Side-chain changes in a nanobody designed against XdhC

The site on the xanthine dehydrogenase accessory protein XdhC of Alphaproteobacteria posed a mixed chemical problem: a binder had to cover helices rich in alanine and leucine while accommodating the acidic and basic side chains among them. All structures and effects on binding described here were computed, not measured.

Target sequence: MSASSILPPSLPPSPARRSVAPPRAWTESYGVARHPVWLFGAGHVGRALVLALAPLPFALTWCDSREGAFPAHIPANVTPLHHDAPDELVARIPAGAFVLVMSHSHPIDLAVTAAALARDDLPFVGLIGSRTKRARFEKRYRELGIADARIAQLSCPIGIAGITNKDPAIIAAATAAQLLALRETLPHQEITDHA

Starting nanobody: QVQLQESGGGLVQAGGSLRLSCAASGNISNFIFIGWYRQAPGKEREFVAGILVAYPSEADSVKGRFTISRDNAKNTVYLQMNSLKPEDTAVYYCAAFDITPARFYWGQGTQVTVSS

The predicted pose of the binder on its target:
């Protein structure tokens, strides 16, 4: 009798939601949970990426150390955050977030990526840059005590294999596709009701 | 110019403990990294433990035995070394890393000797 034994746990979920649903909630969007993305850099590529990500299921925190770097009009799912020491913001990044680094300064890029790689709970750390920049940064990461397994997980260059054009809009499109693909590989996320 | 001064080294029996201190002449919260390296005779200098921004970490060979901490009010970083082994015998260096310019600053080192 029993070996169908594991089937009792597969009983259908209770349909009780119908009886308790709030009236206004019936008009809420049936949501795809917005995945947190922290973007460091408000230069040309960062601006293009913000536009490319705006219609996609992400919640962006957009960081730059320069006062006045952000455009006047910013998409609703993007929160600008000015900070003189952007690496200090890495402690505020929620676990599971995607991190993208494309600042105006190689020292800032190093500080932010190093701090992000030092955490083991950030599944994506991407850096814009050349092969030479990547090689220099990898040497520094080892000197700073970052584990080789974490260093190997750095995405640089960002984007999709086969797209090497450096136009900011093309980099942004390729990177958005990369983040969408990564989002689909993460553990299942429950849809969060957004008011 | 940043100056780093280590103290607390010495001779200890295997299984014993030591606490190293590193006093800085500049504000240690201004560095993105501060930590400890060691160099045994005939070997390259290797990472032991560090605090990168706010994240402490320890090398695999010392994980669970060594703990790094810092006291910003005293401008000092500490390395608590427990369950010491003869393989831990080395000169221990304090180091800080700044991003502008991107470089390390090193202390003079303190000898730790673990007898079996």
């Amino acid at each position: 009798m029993s070996a169908s034994s594991i089937l009792p746990p597969s009983l259908p979920p209770s349909p009780a939601r119908r009886s308790v649903a709030p009236p206004r909630a019936w008009t809420e969007s049936y949501g795809v949970a917005r995945h947190p993305v922290w973007l460091f850099g408000a230069g040309h590529v960062g601006r293009a990426l913000v536009l490319a990500l705006a219609p996609l299921p992400f919640a962006l925190t957009w960081c730059d150390s320069r006062e006045g770097a952000f455009p006047a009009h910013i998409p609703a799912n993007v929160t600008p955050l000015h900070h003189d020491a952007p690496d200090e913001l890495v402690a505020r990044i929620p676990a599971g977030a995607f991190v993208l680094v494309m600042s105006h300064s190689h020292p800032i890029d190093l500080a932010v990526t190093a701090a992000a790689l030092a955490r083991d709970d950030l599944p994506f750390v991407g850096l814009i840059g050349s092969r030479t920049k990547r090689a220099r940064f990898e040497k520094r990461y080892r000197e700073l005590g970052i584990a080789d397994a974490r260093i190997a997980q750095l995405s640089c260059p960002i984007g999709i294999a086969g797209i090497t054009n450096k136009d900011p809009a093309i980099i942004a499109a390729a990177t958005a596709a990369q983040l969408l693909a990564l989002r689909e590989t993460l553990p299942h996320q429950e849809i969060t009701d957004h008011a | 110019q940043v100056q780093l001064q280590e103290s607390g080294g010495g001779l200890v029996q295997a299984g014993g403990s030591l606490r190293l201190s590193c006093a800085a002449s500049g504000n240690i919260s201004n560095f993105i990294f501060i930590g400890w390296y060691r160099q045994a005779p005939g070997k390259e200098r290797e990472f032991v433990a560090g605090i990168l921004v706010a994240y402490p970490s320890e090398a695999d060979s010392v994980k669970g035995r060594f703990t790094i901490s810092r006291d910003n009010a005293k401008n000092t970083v500490y390395l608590q070394m427990n369950s010491l082994k003869p393989e831990d015998t080395a000169v221990y260096y304090c180091a800080a890393f700044d991003i502008t310019p991107a470089r390390f600053y090193w202390g003079q080192g303190t000898q730790v000797t673990v007898s079996s």

Numbering runs sequentially along each chain, and residues belong to the nanobody unless assigned to the target. Each variant was compared with the parent sequence, the best design at that point, and its changes were discarded unless stated otherwise.

(1) L52F, S57R and A102V were together predicted to be deleterious. Leu52 in CDR2 had lain against target Ala114, Leu144 and Ile146, whereas Ser57 and Ala102 had made only glancing contacts. A phenyl ring may have crowded that hydrophobic patch, but the variant could not be placed reliably.

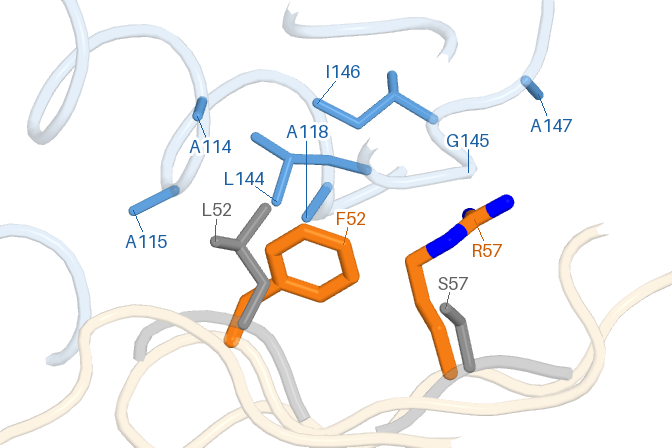
L52F and S57R, with old side chains in gray and new ones in orange, near target Ala114, Leu144, Gly145 and Ile146 in blue. Dashes in these pictures mark polar contacts in a single prediction; a bond that most other predictions lack is treated as absent in the text.

(2) With A102E, predicted affinity increased greatly. The CDR3 alanine had only grazed target Arg140, while glutamate lay along it and formed salt bridges with target Arg136 and Arg140. The longer, negatively charged side chain probably supplied both reach and charge complementarity. This variant became the parent sequence.

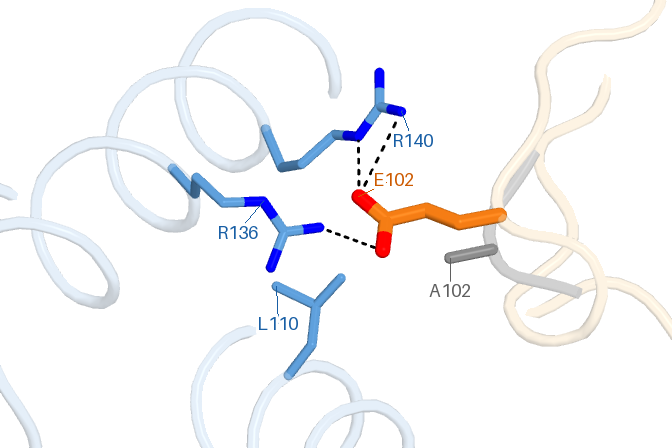
A102E beside target Leu110, Arg136 and Arg140.

(3) The variant carrying V53L, Y55E and I99S was predicted to bind much more weakly. Val53 had contacted target Ala115, and Ile99 target Pro107 and Ala111. Tyr55 had covered target Ala118 and Arg119 and hydrogen-bonded to the target Ala91 backbone. No dependable complex emerged, though lost nonpolar surface in CDR2 and CDR3 was a plausible cause.

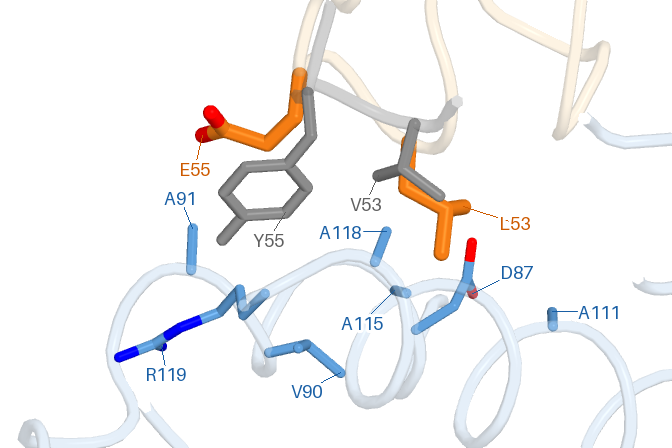
V53L and Y55E near target Ala91, Ala115, Ala118 and Arg119.

(4) Combining F33L, I34R and Y55Q was predicted to be beneficial, and all three were carried forward. In CDR1, Leu33 preserved the contact with target Leu144, and position 34 had no consistent partner before or after. Gln55 kept target Ala118 but gave up tyrosine's other interactions, while Val53 gained target Asp87. These contacts did not readily explain the improvement.

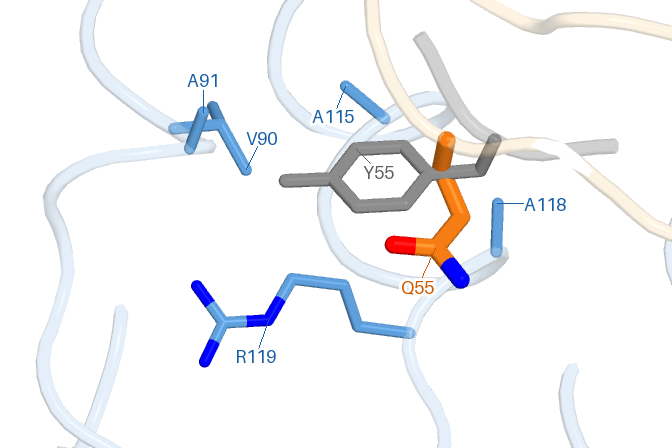
Y55Q beside target Ala91, Ala118 and Arg119.

(5) V53N, E102R and F104Y were jointly predicted to be very harmful. In the parent sequence, Val53 met target Asp87 and Ala115, Phe104 met target Glu143, and Glu102 paired with target Arg136 and Arg140. Reversing that charge probably introduced repulsion, but the new binding mode was uncertain and the other changes may have contributed.

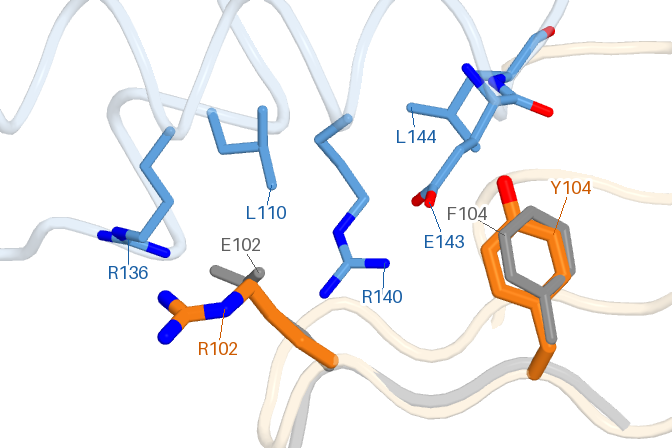
E102R and F104Y, superimposed on the parent pose, near target Arg136, Arg140 and Glu143.

(6) With I32T and F104M, predicted affinity decreased sharply. Ile32 had rested on target Ala111, and Phe104 on target Glu143. The variant had no trustworthy placement, so added polarity in CDR1 and loss of the flat ring in CDR3 both remained possible causes.

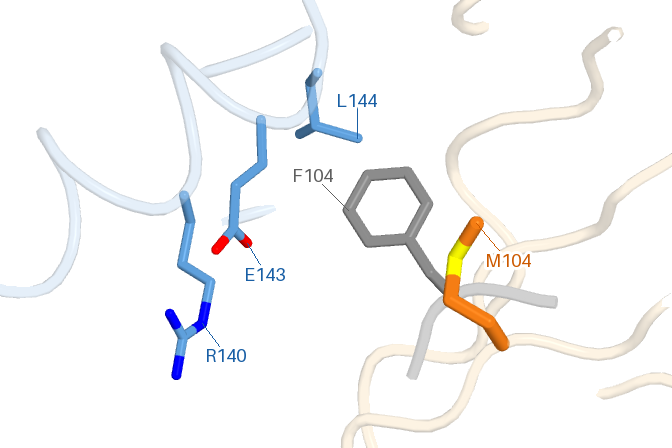
F104M near target Arg140, Glu143 and Leu144.

(7) N30S was predicted to be neutral and was not retained. Neither side chain at this CDR1 position engaged the target consistently, which probably explained the indifference, although Leu52 lost contact with target Leu144.

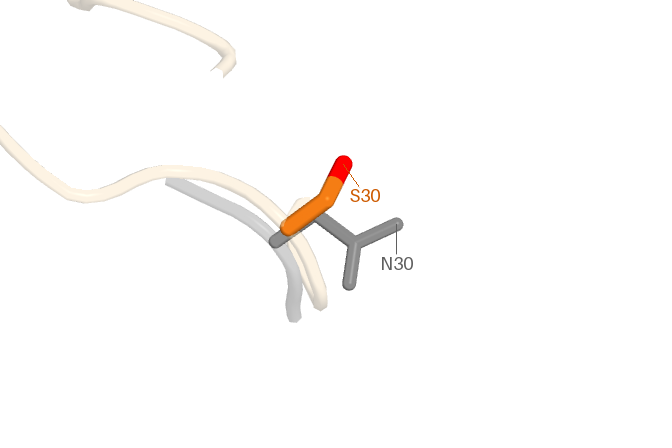
N30S, with no target residue close enough to be drawn.

(8) The variant with S29G and S57L outperformed the parent sequence in silico and replaced it. Unlike serine, Leu57 in CDR2 reached target Ala118, whereas position 29 still made no stable contact. Covering the alanine's methyl group was the likelier explanation, but an effect of glycine on CDR1 could not be excluded.

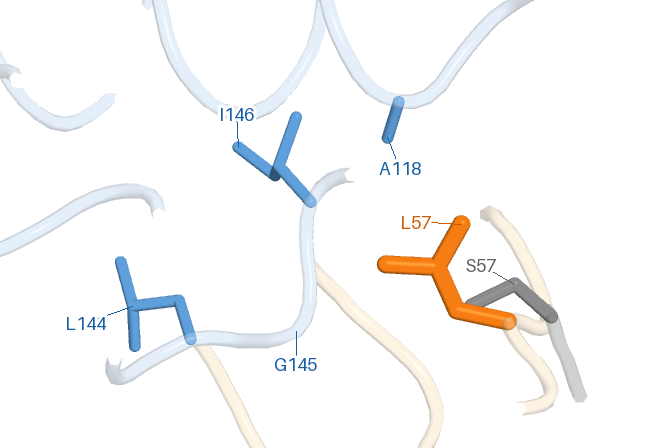
S57L near target Ala118, Gly145 and Ile146.

(9) I99F with F104Y was predicted to be strongly deleterious. Ile99 had fitted against target Pro107, Leu110 and Ala111, whereas Phe99 met target His106, Pro107 and Phe137 in a shifted complex. Tyr104 added a hydrogen bond to target Glu143, but Ile32, Phe47 and Leu52 each lost a former partner. The bulkier residue at 99 may have displaced the nanobody.

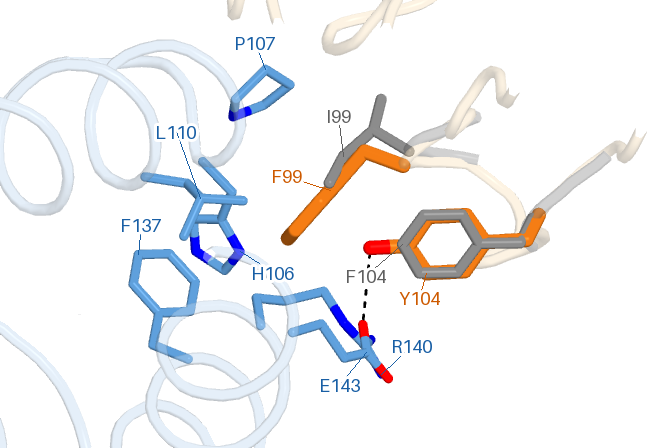
I99F and F104Y, with the parent laid onto the new pose, near target His106, Pro107, Phe137 and Glu143.

(10) After V53L and D98R, predicted affinity decreased. Leu53 kept valine's contact with target Asp87 but lost target Ala115, suggesting a poorer fit for the longer side chain. Position 98 had no steady partner in either form, though its charge reversal could have affected CDR3.

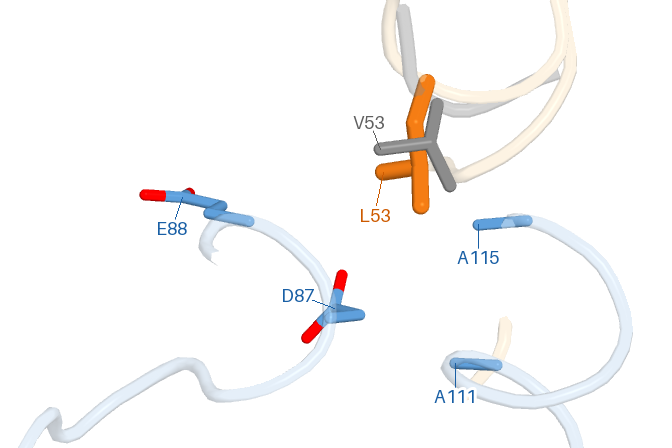
V53L beside target Asp87 and Ala115.

(11) The variant pairing V53L with I99S underperformed in silico. Leu53 again missed target Ala115. Ser99 lost target Leu110 and only brushed target Pro107 and Ala111, consistent with serine being too small and polar for that patch. A new contact between Phe97 and target Leu110 apparently did not compensate.

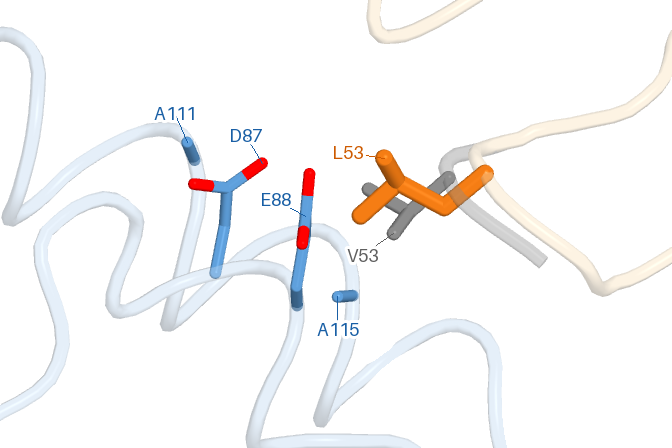
V53L among target Asp87, Glu88, Ala111 and Ala115.

(12) V53W and I99V were together predicted to be harmful. Val99 preserved isoleucine's partners. Trp53 hydrogen-bonded to target Asp87 and reached target Glu88, but left target Ala115, which Leu52 picked up. This pointed tentatively to the large indole as a poor substitute for valine.

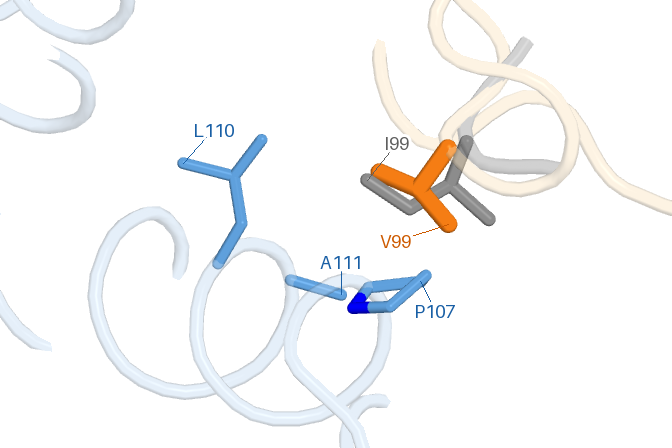
I99V beside target Pro107, Leu110 and Ala111.

(13) With F104T alone, the nanobody was predicted to bind far more weakly. Threonine did not maintain the ring's contact with target Glu143. Leu52, Phe97 and Ile99 also lost target Ala118, Arg140 and Leu110, respectively, suggesting that Phe104 helped seat the wider interface.

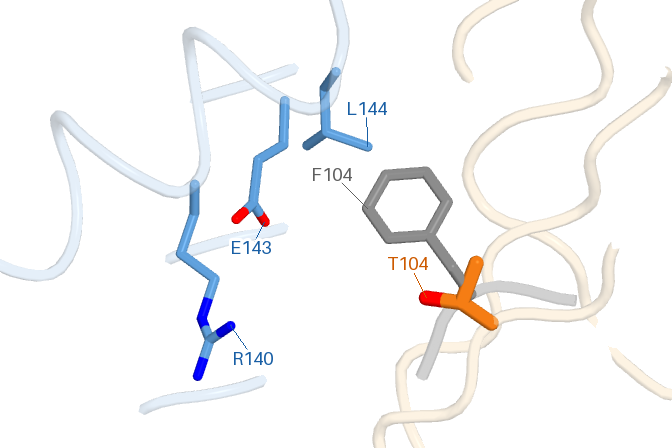
F104T near target Arg140, Glu143 and Leu144.

(14) The combination of L52G, V53H and E102N underperformed severely in silico. It removed the leucine covering target Ala114, Ala118 and Ile146, the valine on target Ala115, and the charge paired with target Arg140. Any of these losses could have mattered, and no reliable complex was obtained.

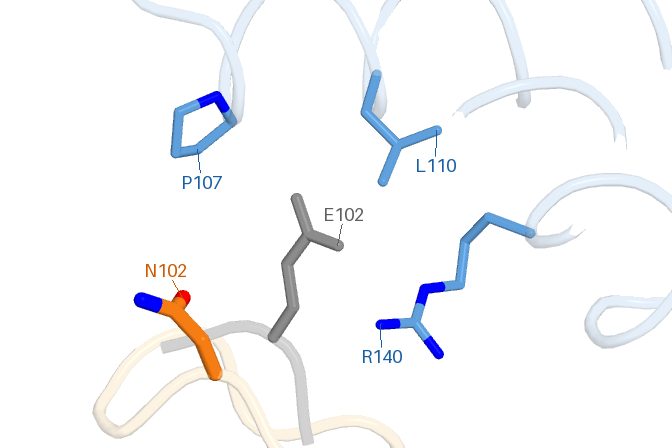
E102N, superimposed on the parent pose, near target Pro107, Leu110 and Arg140.

(15) L33F with F104Y was predicted to be harmless but offered no clear gain, so the parent sequence stayed. Both residues at 33 contacted target Leu144, and Tyr104 kept a ring against target Glu143 while adding a hydrogen bond. This apparent tolerance of tyrosine implicated I99F in variant 9.

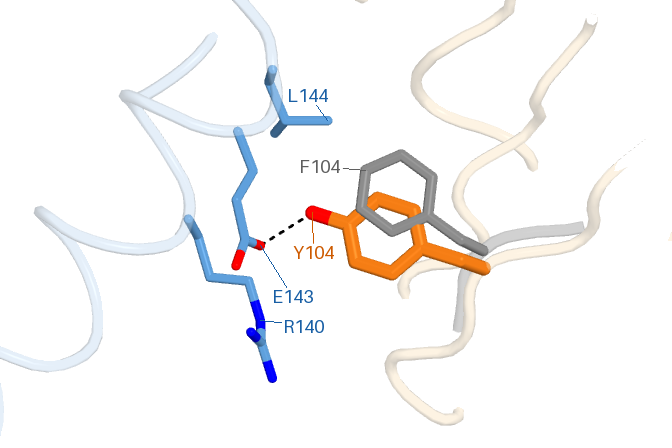
F104Y beside target Arg140, Glu143 and Leu144.

(16) With L57G, F97R and F104K, predicted affinity decreased steeply. The old side chains had covered target Ala118, Arg140, Glu143 and Leu144. The new arrangement was uncertain, but replacing two aromatic rings with cations plausibly cost packing and brought repulsion from target Arg140.

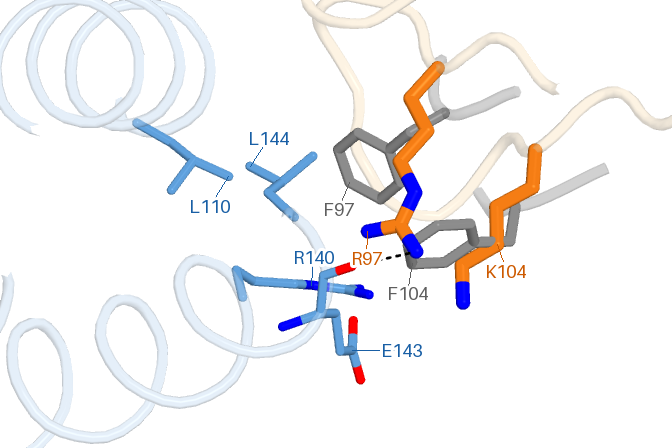
F97R and F104K near target Leu110, Arg140, Glu143 and Leu144.

(17) E102Q and F104L were jointly predicted to be highly deleterious. Gln102 stayed against target Leu110 but reduced the salt bridge with target Arg140 to a hydrogen bond, and Leu104 lost hold of target Glu143. Both charge and ring shape may have mattered, as variants 2 and 13 suggested.

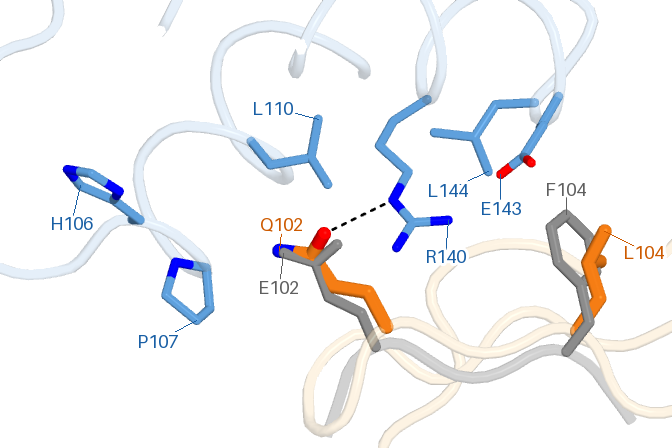
E102Q and F104L near target Leu110, Arg140 and Glu143.

(18) The variant with A54E, F97V and I99F was predicted to bind more weakly. Glu54 met target Ala91 more fully than alanine had, but Val97 lost target Arg140, and Phe99 traded target Pro107 and Ala111 for target Leu144. The nanobody shifted and Phe104 left target Glu143, perhaps because bulk had been redistributed within CDR3.

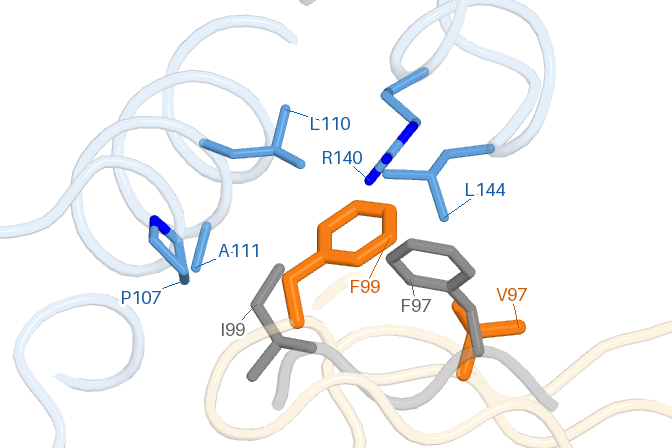
I99F and F97V near target Pro107, Leu110, Arg140 and Leu144.

Variant 8 was the best design overall, carrying S29G, F33L, I34R, Y55Q, S57L and A102E. Its interface was modelled with confidence, and it was predicted to bind much more tightly than the starting nanobody.

Final sequence: QVQLQESGGGLVQAGGSLRLSCAASGNIGNFILRGWYRQAPGKEREFVAGILVAQPLEADSVKGRFTISRDNAKNTVYLQMNSLKPEDTAVYYCAAFDITPERFYWGQGTQVTVSS

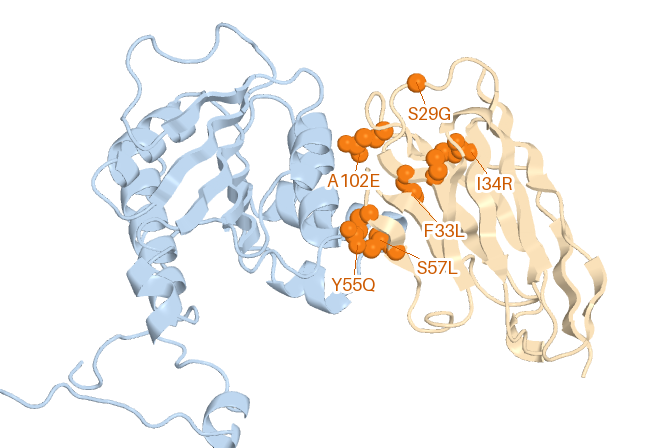
The final complex, with the target in pale blue, the nanobody in pale orange and side chains differing from the start as orange spheres.

For this target, the predictions favored a closely fitted hydrophobic surface with a well-placed negative charge. Single changes gave the clearest evidence, supporting glutamate at 102 opposite target Arg140 and phenylalanine at 104 against target Glu143, where tyrosine also appeared acceptable. Combined changes pointed less firmly to leucines at 52 and 57 around target Ala118, compact valine at 53 on target Ala115, phenylalanine at 97 by target Leu144, and isoleucines at 32 and 99 around target Ala111. Framework Tyr37 and Phe47, never varied, completed the interface along target residues 143 to 145. The predictions disfavored variants that removed or reversed the charge at 102, lost the ring at 104, enlarged 53 or 99, or made the hydrophobic positions polar.